The target was the large polyvalent protein-associated domain-containing protein from Bacteria candidate phyla.

Target sequence: MPYKTKSAKFSGTSLKDAGKNARRIYNKVIVNTKRKPFVRSAYFKNEKIFFDYFWDHLKQKGPKARFKRLQFFEAAVELIKNSKAAPALDRRSDKNEILYRFEGIIKNSNEKFYVQIKENKKNGNKYFMSCFPDQ

Starting binder: MAEYFKRFEEELGEEDLKDLKYVLKVLVERYKKGNEEEKKEIKEVIRNLFKNWGLSEEDFQEFYKKYLQ

Modelled complex:
């Protein structure tokens, strides 16, 4: 069953304001961690999920795609922290990496979205890669 | 730092600049206290912070040279 977030999708219409909202959430993560920013995952039994690749990956997208992803950033962070629902494995997983796709629903609008986490098989470290709406 | 932040204020606005300054202050303090491995990690956190605020790699390198070396 997908996780229902208490956080809403960002309601504004500008990429700039969506970015500002996402930065507000991320800044709290930075302040609350001592070294590399992370949140702990309920599904992965309190393991750290790092943000090393999220911003670079986002920057590779066009403005519409970036906006759609940033709209869900706050809900995605909530999902990572609180969801115990099992993810699907993405077909792009290979011998070196496991790519997990978690499903979430915005409580008040019933909009479906996804959160992708990558696991490096060599060291077991996990990274928040992206979040995006259902098509 | 005054002239450097003046540019950011004109581009970002007062509230965003306040948030950026606060987070950078926290990260610079952690950097200075850190061992060599911790410094490497915090350097990358700052680099990613610049990216997330829409600032260039050149902006990050100027900041690094001035405040972290």

Every structure and outcome here was predicted from models of the complex, not measured.

## Round 1: D19E

We began with D19E in the binder's second helix, where Asp19 only grazed the target's Asn27. The predicted verdict was an equivalent binder, so the starting design remained our template, the best design so far. Glu19 lay against target Arg24 and Asn27 and hydrogen-bonded to the latter, while binder Lys51 gained a backbone hydrogen bond with target Lys59. The extra contacts brought no evident benefit.

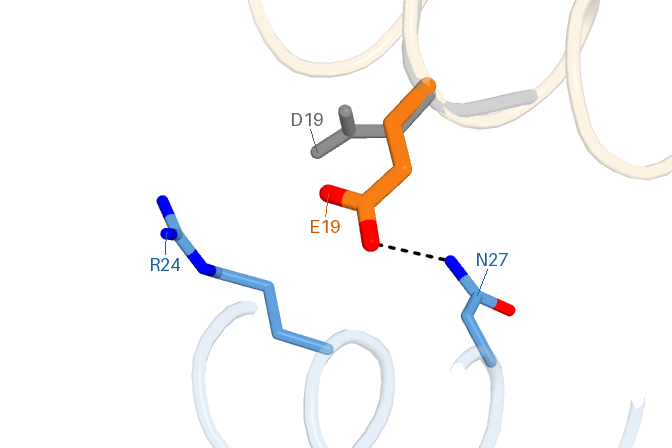
D19E beside target Arg24 and Asn27, with the old side chain gray, the new one orange and target residues blue. Only one of the repeated predictions is pictured each time, with dashes for its possible hydrogen bonds; the text counts only contacts that most of the models share.

## Round 2: E41A and N48V

Next came E41A and N48V in the third helix. Glu41 had formed a salt bridge with target Arg35 and leaned on Lys36, while Asn48 brushed target Asp52. The binder bearing both was predicted to underperform the template and was dropped. It had no reliable placement on the target. Losing the salt bridge may have hurt, but either mutation could have been responsible.

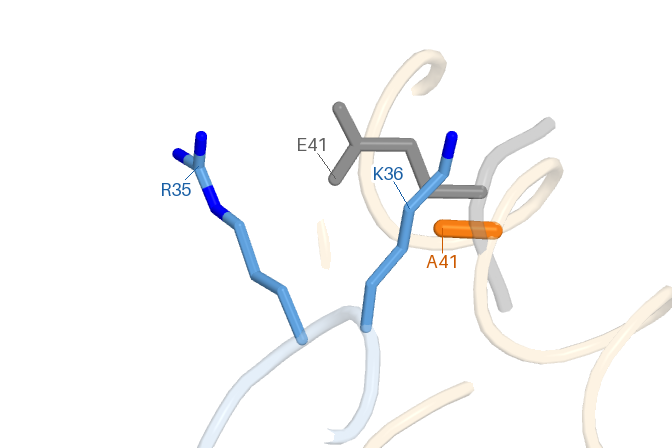
E41A beside target Arg35 and Lys36.

## Round 3: L55Y

L55Y changed a binder loop residue that just reached target Lys59. Relative to the template, predicted binding was essentially unchanged, and leucine stayed. Tyr55 made no lasting contact, so its ring probably had little to contribute.

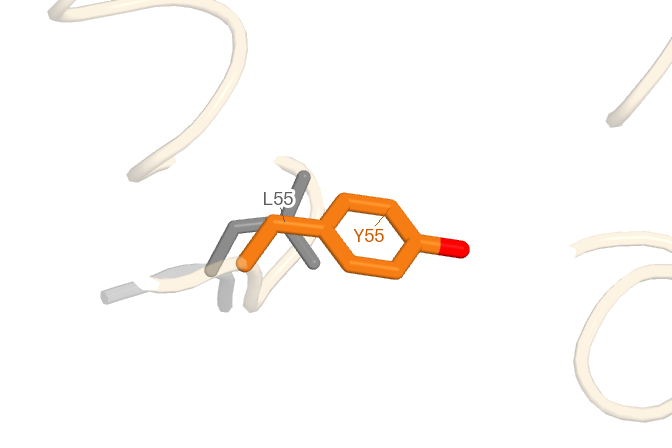
L55Y, with no target residue near enough to draw.

## Round 4: E41M and K51G

E41M and K51G replaced two charged residues of the third helix. Glu41 had paired with target Arg35, and Lys51 with target Asp56. The computed verdict was an impaired binder, and we kept the template. No dependable pose emerged. Both charge pairs were ruled out, and glycine tends to loosen helices, so several causes were plausible.

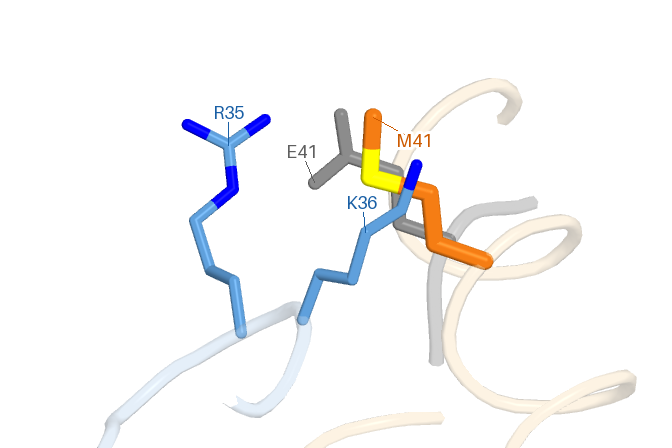
E41M beside target Arg35 and Lys36.

## Round 5: D16Q

D16Q neutralized Asp16, which had formed salt bridges from the second helix to target Lys20 and Arg23. The binder bearing it was predicted to perform like the template, which stayed. Gln16 still rested against Lys20 but made neither bridge. Perhaps competition from water had left those pairs worth little.

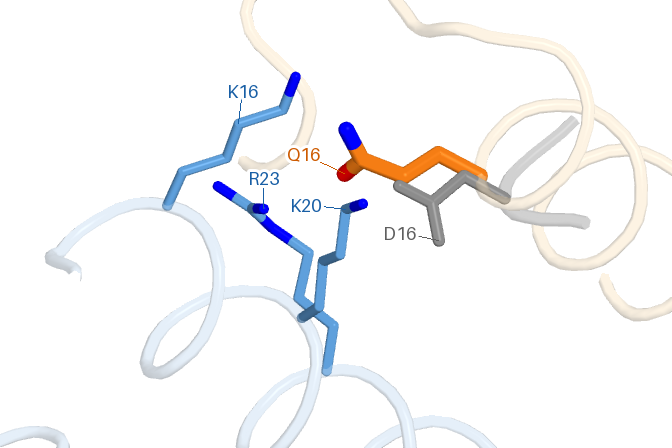
D16Q beside target Lys16, Lys20 and Arg23.

## Round 6: Y22E and W53E

Y22E and W53E exchanged two aromatic residues for glutamate. Tyr22, in the second helix, had touched target Val31, and Trp53, in the third, had lain against target Arg23. Relative to the template, modeled binding deteriorated, and neither mutation was kept. The variant could not be placed with confidence. Lost ring surface or added negative charge, at either site, may have been the cause.

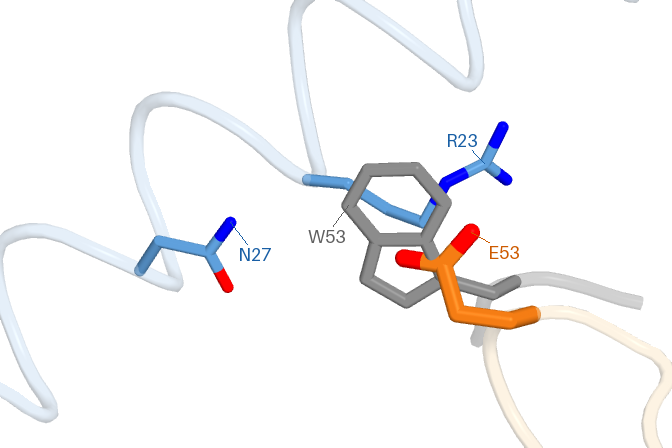
W53E beside target Arg23 and Asn27.

## Round 7: V23Q

V23Q altered a second-helix valine that sat against target Asn27 and Ile30. The predicted verdict was a poorer binder, so valine stayed. There was no trustworthy pose to inspect, but a longer, polar side chain probably suited the hydrophobic Ile30 less well.

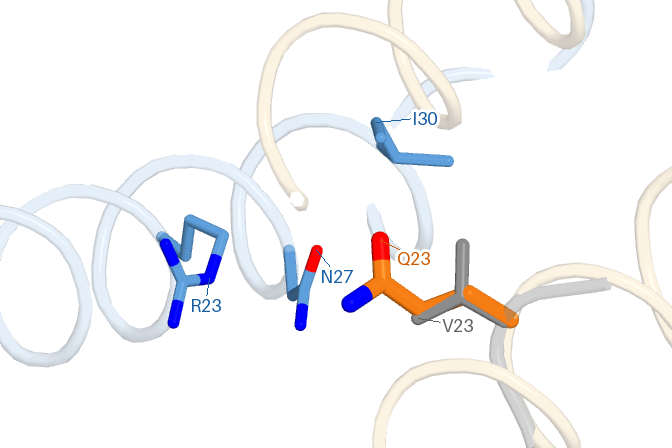
V23Q laid onto the earlier design's pose, beside target Arg23, Asn27 and Ile30.

## Round 8: N52A

N52A shortened Asn52, a third-helix residue in contact with target Trp55. The binder bearing it was predicted to outperform the template by a wide margin and took its place.

Ala52 nestled against target Arg23, Tyr26 and Trp55 and made a backbone hydrogen bond with Arg23. Binder Leu49 also came to rest on Tyr26. The likely explanation was that a small, helix-friendly side chain let the surfaces fit together without burying a polar amide.

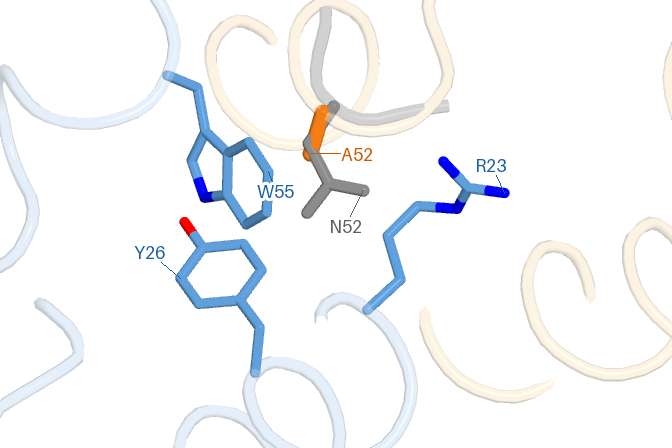
N52A beside target Arg23, Tyr26 and Trp55.

## Round 9: E41D

E41D shortened the binder's acid beside target Arg35 and Lys36. Relative to the template, expected binding held steady, and glutamate stayed. Asp41 preserved the Arg35 salt bridge and touched both residues, while binder Val45 gained contact with Lys36. Side-chain length seemed to matter little with the charge retained.

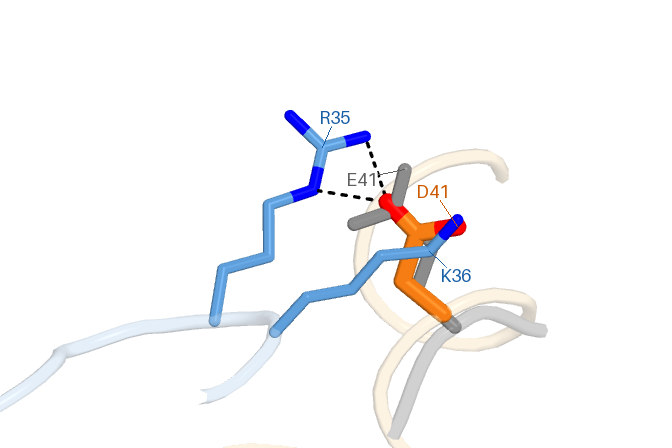
E41D beside target Arg35 and Lys36.

## Round 10: N48Y and A52M

N48Y and A52M enlarged two third-helix residues. In the template, Asn48 hydrogen-bonded to the backbone of target Asp52, and Ala52 met target Arg23, Tyr26 and Trp55. The computed verdict was a severely impaired binder, and the pair was discarded.

Tyr48 instead lay against target Trp55 and Asp56, bonding to their backbone. Met52 kept alanine's neighbors but lost the hydrogen bond with Arg23, and binder Leu49 came off Tyr26. Bulk at either position may have spoiled the close fit.

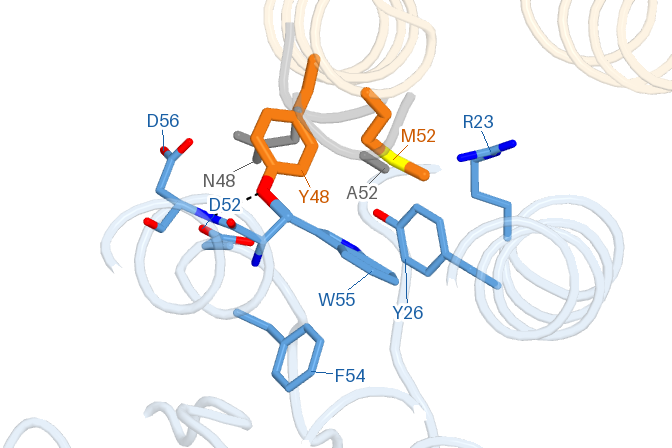
N48Y and A52M beside target Arg23, Tyr26, Asp52, Phe54, Trp55 and Asp56.

## Round 11: W53Q

W53Q replaced the binder's tryptophan that rested on target Arg23. The binder bearing it outperformed the template in the predictions and was carried forward. Gln53 stayed against Arg23 and added a hydrogen bond to it, suggesting that this site rewarded a neutral side chain able to do both.

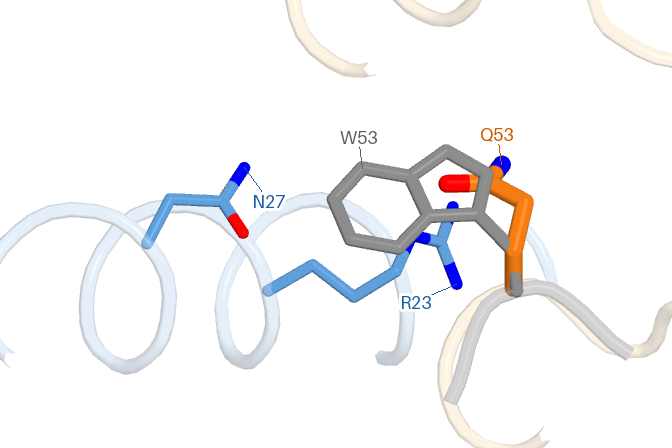
W53Q beside target Arg23 and Asn27.

## Round 12: L12I and Q53Y

L12I and Q53Y came together. Leu12, in the first helix, had skimmed target Lys16, while Gln53 had touched and hydrogen-bonded to target Arg23. Relative to the template, predicted binding improved, and both were adopted.

Ile12 remained marginal, whereas Tyr53 lay against Arg23 and hydrogen-bonded to target Asn27. A ring with a polar tip plausibly suited these neighbors, although the two mutations' contributions were not separated.

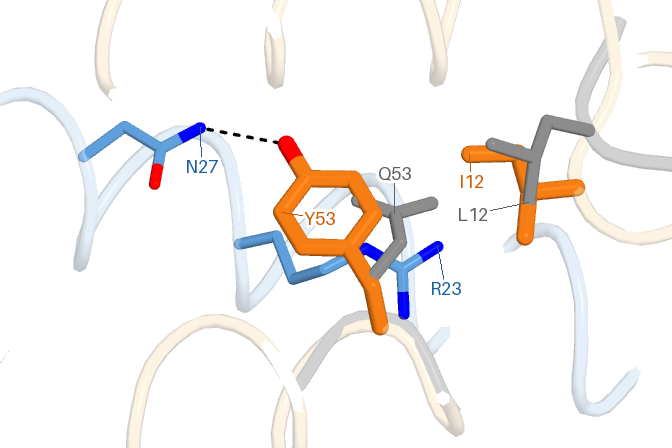
The Q53Y and L12I variant, with target Arg23 and Asn27.

## Round 13: V23L and E41N

V23L enlarged the binder's valine against target Asn27 and Ile30, and E41N neutralized the partner of target Arg35. The predicted verdict was a much poorer binder, so the template stood. No convincing pose was found. Crowding at position 23, loss of the salt bridge, or both could have explained it.

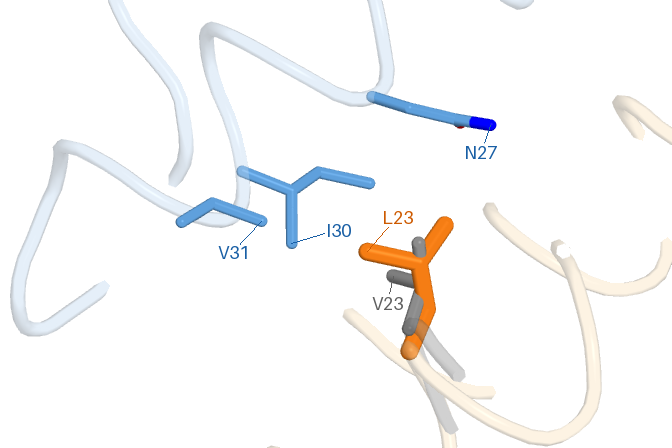
V23L beside target Asn27, Ile30 and Val31.

## Round 14: K21E

K21E reversed the charge of Lys21, a second-helix residue with no stable target contact. The binder bearing it was predicted to match the template and was not adopted. Glu21 also stayed unengaged, presumably explaining the indifference.

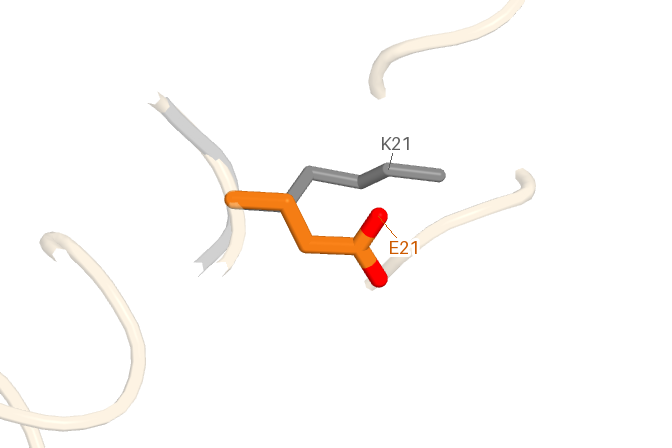
K21E, with no target residue near enough to draw.

## Round 15: L49F and Y53E

L49F and Y53E changed the third helix, where Leu49 had rested on target Tyr26 and Tyr53 had engaged target Arg23 and Asn27. Relative to the template, modeled binding deteriorated sharply, and both were rejected.

Phe49 met target Ile30 instead of Tyr26. Glu53 formed a salt bridge with Arg23 but lacked the bond to Asn27. Meanwhile, binder Asp16 switched its bridge from Arg23 to target Lys20, binder Glu38 left target Arg35, and binder Glu11 gained a backbone hydrogen bond with target Lys16. The new charge pair may simply have displaced an old one, and the larger ring may have disturbed the packing.

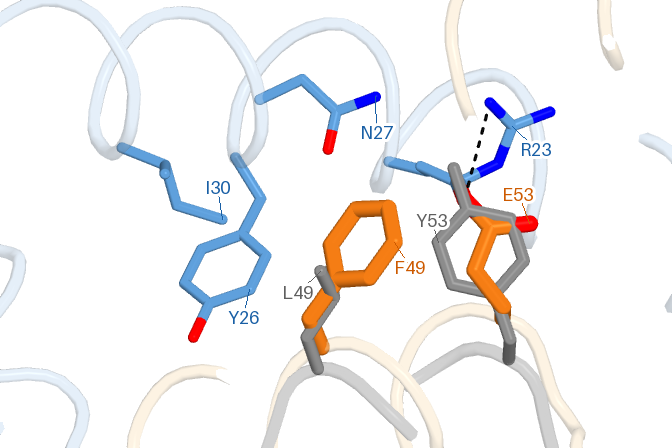
Y53E and L49F beside target Arg23, Tyr26, Asn27 and Ile30.

## Round 16: K66E

K66E reversed a charge in the fourth helix, where Lys66 made no consistent target contact. The computed verdict was an equivalent binder, and lysine stayed. Glu66 made none either, and was probably too remote to matter.

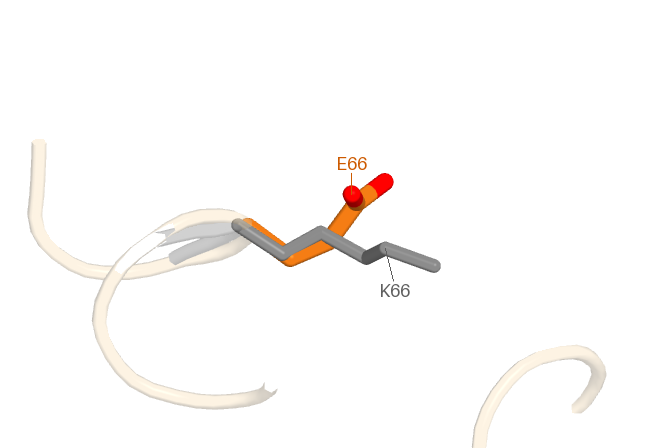
K66E, with no target residue near enough to draw.

## What the predictions favored

The best design came from round 12 and carried L12I, N52A and W53Y relative to the start. It was predicted to bind far better than the starting design, with a confidently modeled interface.

Final binder: MAEYFKRFEEEIGEEDLKDLKYVLKVLVERYKKGNEEEKKEIKEVIRNLFKAYGLSEEDFQEFYKKYLQ

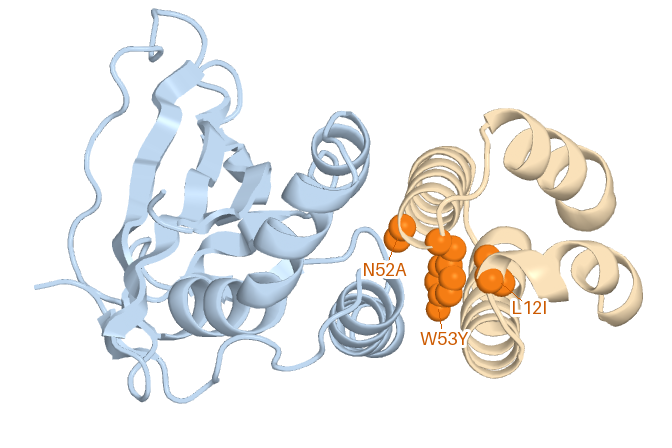
The whole final complex, with the target pale blue, the binder pale orange and side chains that differ from the start as orange spheres.

The binder's second and third helices carried the interface. Most clearly, the predictions favored a small, nonpolar residue at position 52, against target Arg23, Tyr26 and Trp55. At 53 they favored a neutral side chain that could both pack and hydrogen-bond. They also supported keeping compact Val23 against target Ile30 and, less directly, Leu49 against target Tyr26 and an acid at 41 opposite target Arg35.

Around these, binder Asn48 bonded to the backbone of target Asp52, and binder Lys51 paired with target Asp56, though neither was mutated alone. Binder Glu15, Leu27, Arg30, Glu38 and Val45 also made contacts but went untested.

The predictions argued against glutamine at binder position 23. From paired mutations only, they also cautioned against extra bulk at 23, 48, 49 or 52, glutamate at 53, and losing the charge at 41 or 51. Overall, they seemed to favor a close fit over simply adding hydrogen bonds or salt bridges.